Client: The site on this STAS domain-containing protein mixes hydrophobic helix side chains with acidic and basic ones. How does a nanobody cover the greasy parts without stranding a charge away from water?

The target: MSVKVEKYGNVAVLTPKEDLAGDIADVFTDKAKQVNAEGRFEVVIDCSEIDAFDSLGLEALLDLQARCEEDFGAVKLCGLSPTCAKILEITRLARRFETYADLEGAVRSFA

The starting nanobody: EVQLVESGGGVVQPGGSLRLSCVASRIDFRRSFFAWYRQTPGNQRDWLATIVSKDITSYADSVKGRFTVSRDNAKNTVYLQMNSLRPEDTALYYCRDLLGDYWGQGTLVTVSS

Predicted structure:
């Protein structure tokens, strides 16, 4: 409900339906761990339906990235709103993530 | 109302150390992310360091290796540990709540022999 999970081959797509903040960060982390437990470490976060991250949300994203990289995967972002992109810029995290305009581009980047 | 109060500034000799504190009130401190800036007269504020969480930090090249940002969520406080201080570090130092875009009033650091 608050975080949708889709699978395209070996790629998992997590789509937060509410801003990645507060309690939603915990729901996101739970879903991300389930995806990793299934052996999926190539993950796209579709940010097209959210307008903010807080510190908990950013920490959840970076923790997932670290876990994926330990298993030779990556976390990629797509659909960043101007507000979400600004948050990544002002927190100096923009260059930590590959970003794409839409989901299709992000998923294909793993192929 | 949100309030950020910097302290710990002062006069120190080159090569010395100082620790600045920024106490935040009336914000959800654990959910916010903070940065330190400095400003010399007639210039824009320069970004120095950002802290998102205990382990997620970034630094400007000019201070990397000399300055360390940290946070204590129990005390609603952000710190800037400044080592190996140089005369060019003389400035007014500000903390900033990046999520809410609030600034403190600043604390003055003077590095001179």
């Amino acid at each position: 409900m608050s975080v949708k999970v889709e699978k395209y081959g070996n790629v998992a797509v997590l789509t937060p339906k509410e801003d990645l903040a507060g309690d939603i960060a915990d729901v996101f982390t739970d879903k991300a761990k389930q995806v990793n437990a299934e052996g999926r470490f190539e993950v796209v976060i579709d940010c097209s339906e959210i307008d903010a991250f807080d510190s908990l949300g950013l920490e959840a994203l970076l923790d997932l990235q670290a876990r994926c990289e330990e298993d030779f995967g990556a976390v990629k972002l797509c659909g960043l709103s101007p507000t979400c992109a600004k948050i990544l810029e002002i927190t100096r995290l923009a260059r930590r993530f590959e970003t794409y305009a839409d989901l299709e581009g992000a998923v294909r980047s793993f192929a | 109302e949100v309030q950020l109060v910097e302290s710990g500034g002062g006069v120190v000799q080159p090569g010395g150390s100082l620790r600045l504190s920024c106490v935040a009130s009336r914000i959800d401190f654990r959910r916010s992310f903070f940065a330190w800036y400095r400003q010399t007269p007639g210039n824009q504020r320069d970004w120095l360091a950002t802290i998102v969480s205990k382990d997620i930090t970034s630094y400007a090249d000019s201070v990397k290796g000399r300055f360390t940002v940290s946070r204590d969520n129990a005390k609603n406080t952000v710190y800037l540990q400044m080592n190996s201080l140089r005369p060019e570090d003389t400035a007014l130092y500000y903390c900033r709540d990046l999520l809410g875009d609030y600034w403190g009033q600043g604390t003055l650091v003077t590095v001179s022999s």

Consultant: Every structure and binding effect here is a computed estimate, untested by experiment. Numbering runs sequentially along each chain, with no antibody scheme.

Client: The first trial is V52F. In the binder's CDR2, valine touches target S55, L58 and T91, and its backbone hydrogen-bonds to S55. Which is predicted to bind more tightly, variant or start?

Consultant: The start, by far, so it remains the working design. The variant has no reliable placement, perhaps because the ring cannot fit.

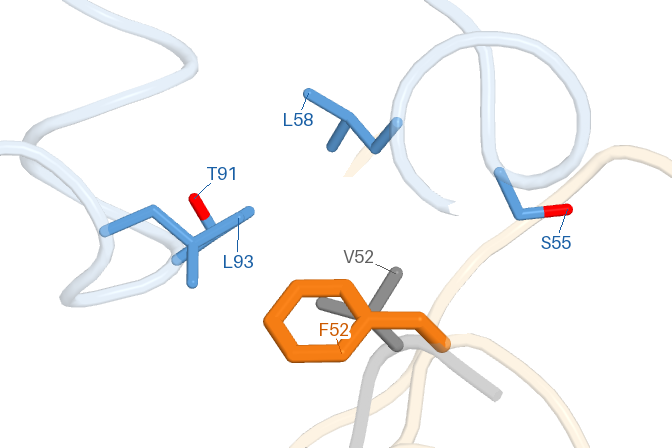
V52F, with the old side chain gray, the new one orange, and target S55, L58, T91 and L93 blue. Dashes in these pictures mark polar contacts in a single prediction; the description keeps to bonds found in a majority of the models.

Client: Is V52G, removing that side chain, harmful or helpful?

Consultant: Helpful, by prediction, and it is kept. Glycine only grazes target S55, and binder F33 loses target D54 and I87, but binder S53 gains hydrogen bonds to S55. The loop may settle closer.

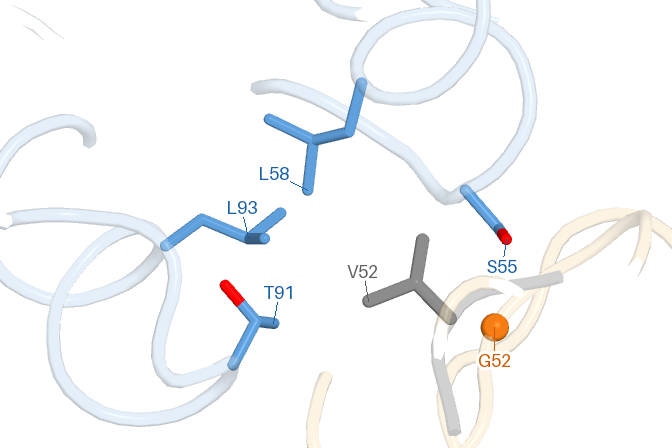
V52G beside target S55, L58, T91 and L93.

Client: Binder F33, in CDR1, still rests on target S55, L58 and T91. What does F33D do to predicted affinity?

Consultant: Reduces it sharply, leaving no credible pose. A carboxylate probably makes a poor cover for this largely nonpolar patch.

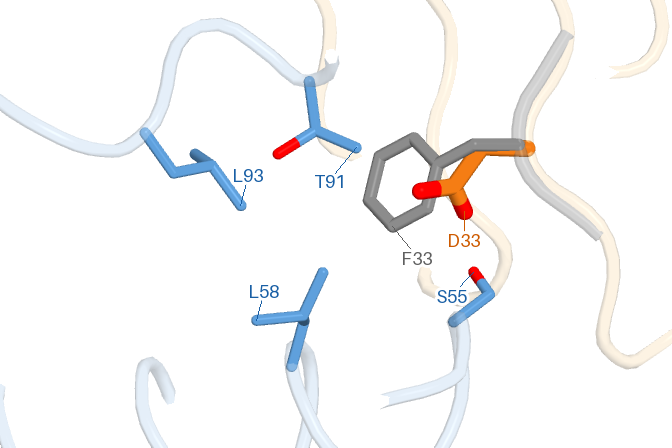
F33D laid onto the earlier pose, near target S55, L58 and T91.

Client: Binder R31, in CDR1, touches target G22 and L56, salt-bridges D54 and shares a backbone hydrogen bond with S55. Which should bind more tightly, R31N or the working design?

Consultant: The working design, by a wide computed margin. The variant cannot be placed confidently; short, neutral asparagine presumably cannot replace the salt bridge.

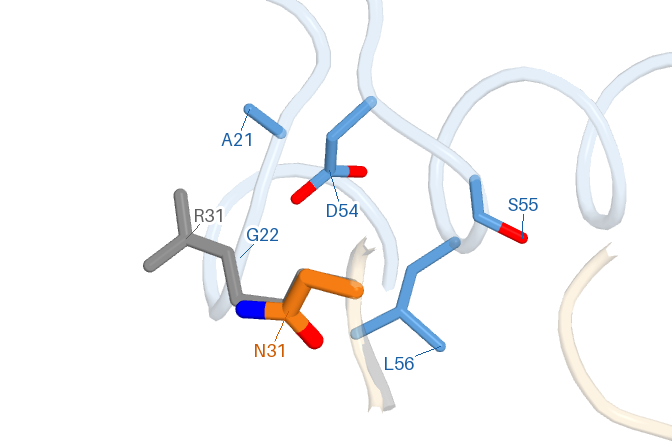
R31N near target G22, D54, S55 and L56.

Client: Is R31I, at the same spot, harmful or helpful?

Consultant: Very harmful, the prediction suggests, with no dependable pose. Hydrophobicity alone seems no substitute for arginine's reach and charge.

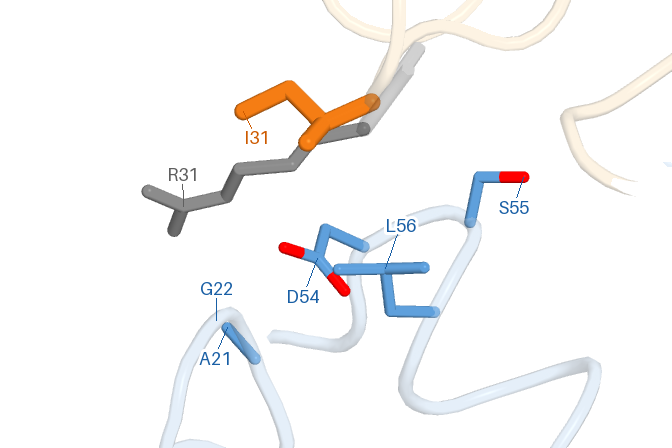
R31I near target G22, D54, S55 and L56.

Client: Binder S53 hydrogen-bonds to target S55 and E59, binder K54 salt-bridges E59, and CDR3's L98 lies against target I90 and T91. What do S53N, K54S and L98A together do to affinity?

Consultant: They are predicted to reduce it greatly, and the placement becomes uncertain. Polar and hydrophobic contacts may both suffer, so no single substitution takes the blame.

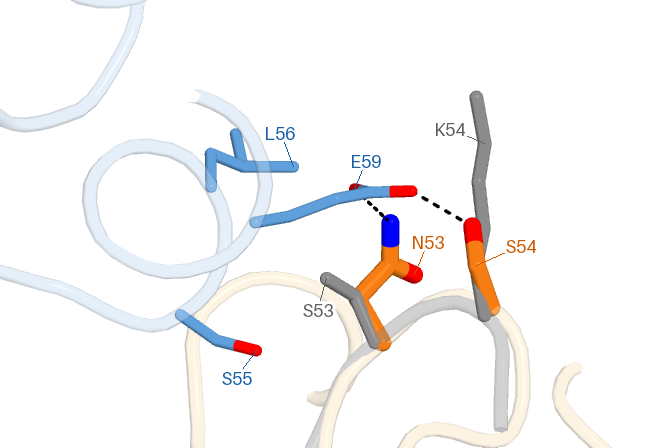
S53N and K54S near target S55, L56 and E59.

Client: Binder S32 grazes target S55, binder S53 has those hydrogen bonds, and binder S58 touches target R92. Compare S32A, S53G and S58D together with the working design: which binds more tightly?

Consultant: The variant, as modelled, and all three carry forward. A32 still grazes S55, G53 keeps just the backbone bond to it, and D58 touches R92. Glycine's flexibility or an acid beside arginine could help, but neither is isolated.

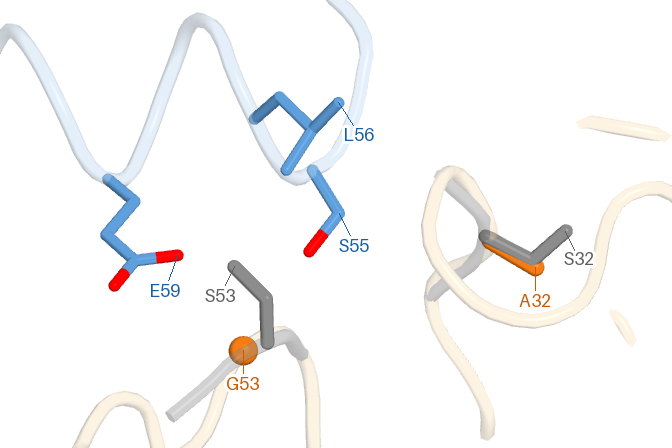
S53G and S32A near target S55, L56 and E59.

Client: Binder R31 holds target D54, S55 and L56; binder L98 meets target I90 and T91; binder L99 meets target D54 and I87. Is combining R31Y, L98H and L99Q harmful or helpful?

Consultant: Severely harmful, by prediction, with no convincing pose. Removing a salt bridge while making CDR3 more polar plausibly costs too much.

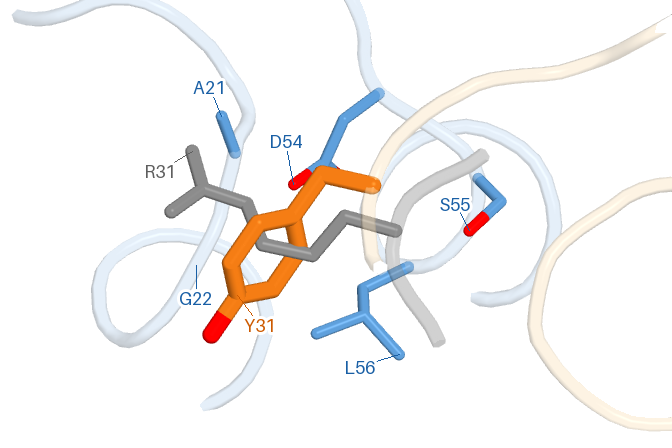
R31Y near target G22, D54, S55 and L56.

Client: What does L98I alone, against target I90 and T91, do to affinity?

Consultant: Reduces it, as computed. Isoleucine keeps T91 but loses I90, although binder D58 gains a salt bridge to target R92. Branching nearer the backbone may spoil the fit.

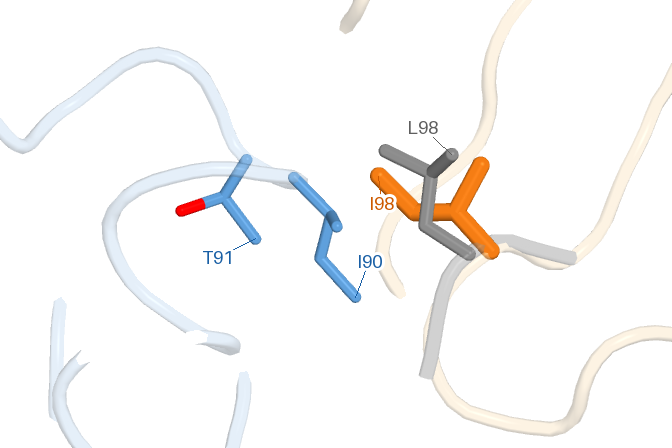
L98I beside target I90 and T91.

Client: And L98P, replacing the same leucine: does the variant or the working design bind more tightly?

Consultant: The working design is expected to. Proline keeps target I90 but loses T91, while binder L99 picks up both. Leucine at 98 seems better shaped to span them.

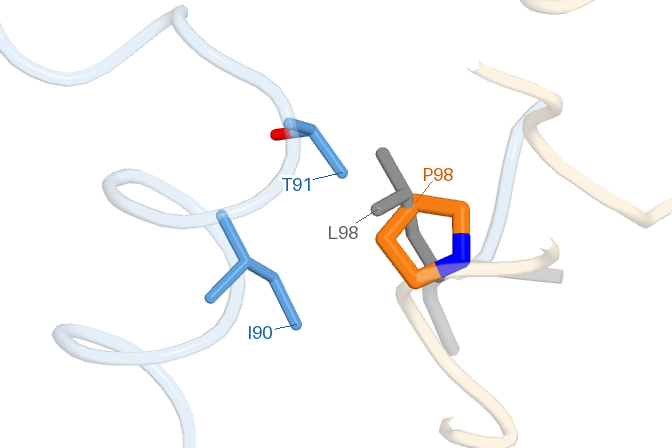
L98P beside target I90 and T91.

Client: Binder R31 pairs with target D54, while binder G52 grazes target S55 and G53 bonds to it. Are R31Y, G52V and G53S together harmful or helpful?

Consultant: Harmful, in the model. V52 reaches target S55, L58 and T91, and S53 hydrogen-bonds to target E59. But Y31 merely touches D54, and binder D55 approaches the like-charged E59. The lost salt bridge may contribute, though the effects are entangled.

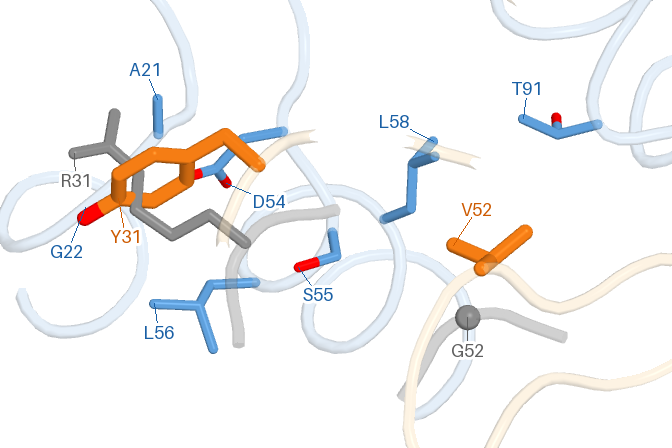
R31Y and G52V near target D54, S55, L56, L58 and T91.

Client: What does F33W, enlarging the ring on target S55, L58 and T91, do to predicted affinity?

Consultant: Lowers it greatly. Tryptophan keeps those contacts and adds target L93, while binder I56 loses target E59. The contacts hardly explain so large a drop; crowding is possible.

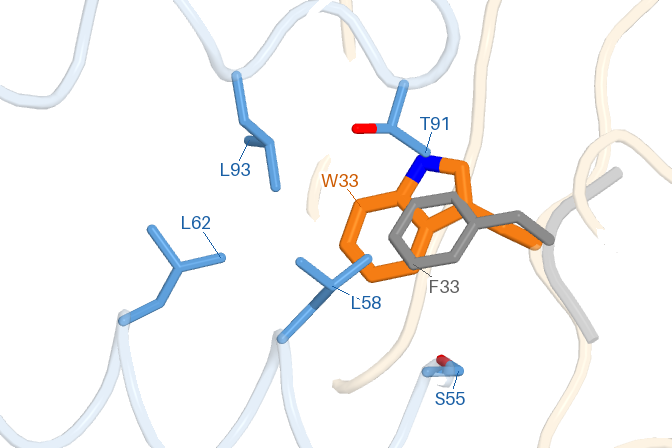
F33W among target S55, L58, L62, T91 and L93.

Client: Binder G52 only brushes target S55. Which binds more tightly, G52V alone or the working design?

Consultant: G52V, by prediction, and it becomes the working design. Valine contacts target S55, T91 and L93, binder F33 regains target D54 and I87, and binder K54's backbone bonds to target E59. Glycine beats valine in the starting sequence, so context evidently matters; perhaps the neighbouring G53 now lets valine fit.

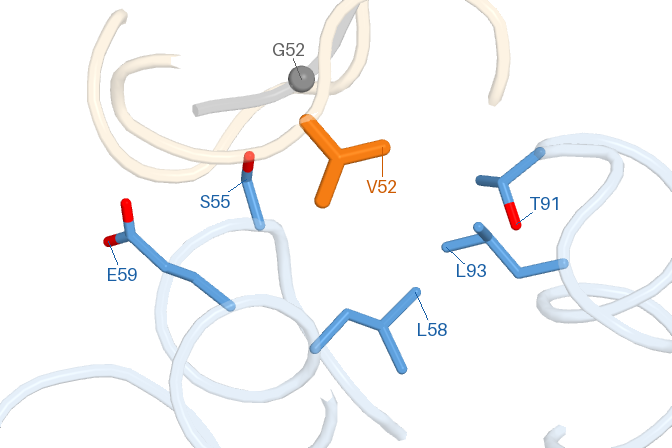
G52V among target S55, E59, T91 and L93.

Client: Binder G53 bonds through its backbone to target S55. Is G53I harmful or helpful?

Consultant: Very harmful, as computed, and no trustworthy pose emerges. A bulky, branched residue probably crowds or stiffens this turn.

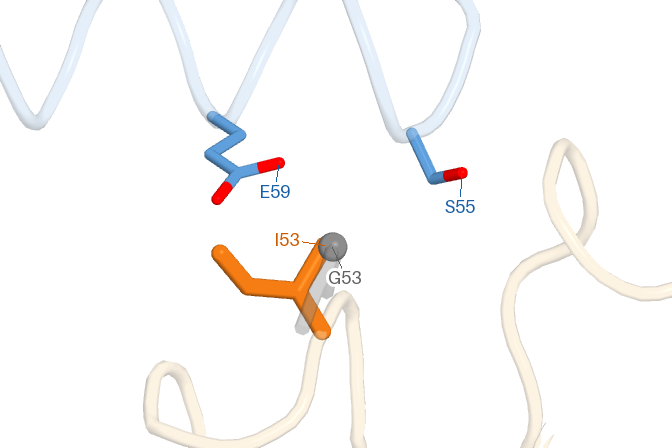
G53I near target S55 and E59.

Client: Binder R31 salt-bridges target D54, binder T50 skims target T91 and R92, and binder L98 covers target I90 and T91. What do R31E, T50V and L98F do to affinity?

Consultant: Together they cut predicted affinity steeply, leaving the pose unresolved. Glutamate could repel D54, though the other substitutions may also matter.

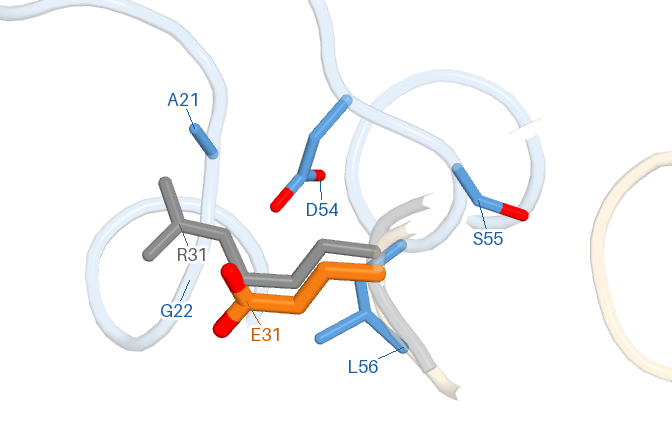
R31E near target G22, D54, S55 and L56.

Client: Binder I56 touches target E59 and L62, binder D58 now salt-bridges target R95, and binder L99 contacts target I87 and I90. Which binds more tightly, the working design or a variant with I56M, D58N and L99I?

Consultant: Neither; the predictions look equivalent, so the working design stays. M56 adds target D63, N58 trades the salt bridge for a hydrogen bond to target R92's backbone, and I99 only skims its partners. Gains and losses may cancel.

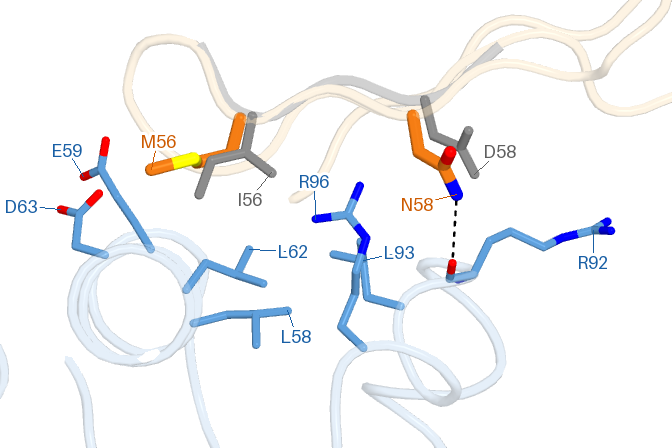
I56M and D58N near target E59, L62, D63 and R92.

Client: Binder F33 now touches target D54, S55, L58, I87 and T91. Is F33R harmful or helpful?

Consultant: Strongly harmful, the model suggests, with no reliable placement. As with aspartate, burying a charge here is probably costly.

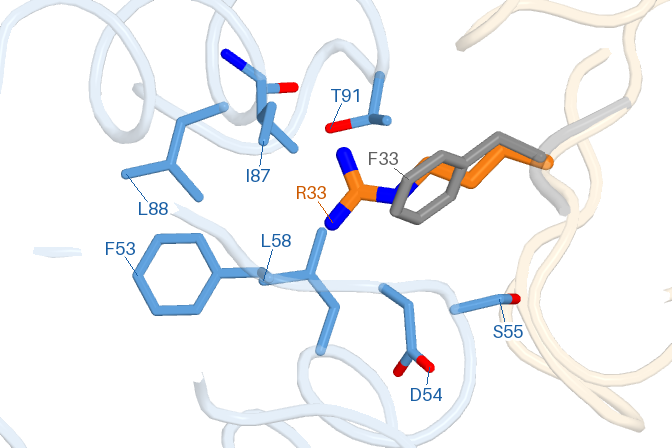
F33R laid onto the earlier pose, near target D54, S55, L58, I87 and T91.

Client: Binder R30, in CDR1, lightly brushes target S55 and L56. What does R30Y do to predicted affinity?

Consultant: Reduces it. Tyrosine brushes the same residues, and binder V52 loses target T91. The local contacts offer no clear explanation.

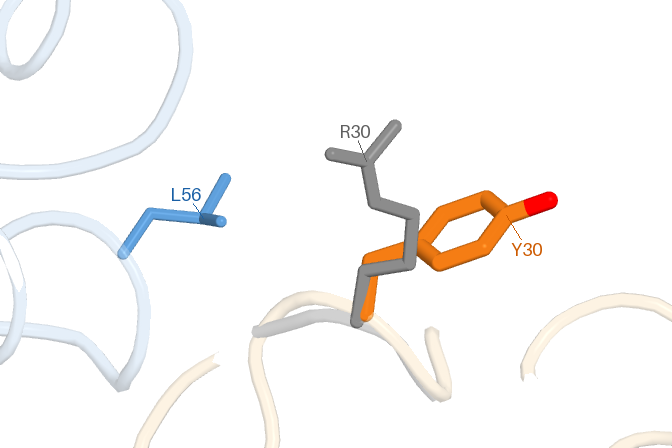
R30Y beside target L56.

Client: Binder V52 sits against target S55, T91 and L93. Which binds more tightly, V52A or the working design?

Consultant: The working design, by a large predicted margin. Alanine keeps only T91, although binder I56 gains target L58 and L93. Lost packing may matter, but glycine's showing means size alone cannot explain it.

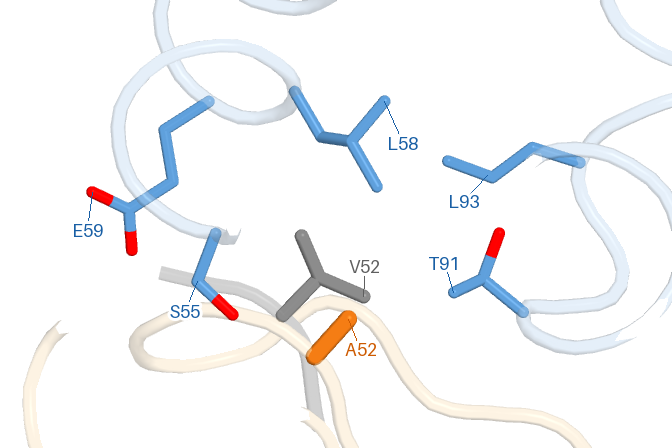
V52A among target S55, L58, T91 and L93.

Client: Which design comes out best overall?

Consultant: The one carrying S32A, S53G and S58D, with valine restored at 52. It is predicted to bind far better than the start, with moderate confidence in the modelled interface.

Its sequence: EVQLVESGGGVVQPGGSLRLSCVASRIDFRRAFFAWYRQTPGNQRDWLATIVGKDITDYADSVKGRFTVSRDNAKNTVYLQMNSLRPEDTALYYCRDLLGDYWGQGTLVTVSS

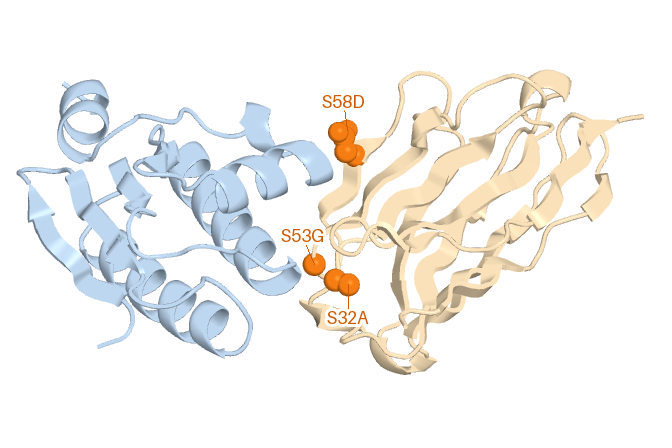
The final complex, with the target pale blue, the binder pale orange, and side chains that differ from the start as orange spheres.

Client: So what does this target want from a binder?

Consultant: In CDR1, the predictions favor arginine at 31 to pair with target D54, and phenylalanine at 33 to cover target L58, I87 and T91. In CDR3, they favor leucine at 98, spanning target I90 and T91. In CDR2, they favor valine at 52 alongside glycine at 53, whose backbone joins those of binder R31 and A32 in hydrogen-bonding to target S55. Binder I56, D58 and L99 add packing and a salt bridge to target R95, but tolerate a joint conservative change.

They disfavor replacing the binder's arginine at 31, putting a charge or a larger ring at 33, reshaping 98, or placing tyrosine at 30, phenylalanine or alanine at 52, or isoleucine at 53. Positions 52 and 53 are best judged together, since the preferred residue at 52 changes with its surroundings.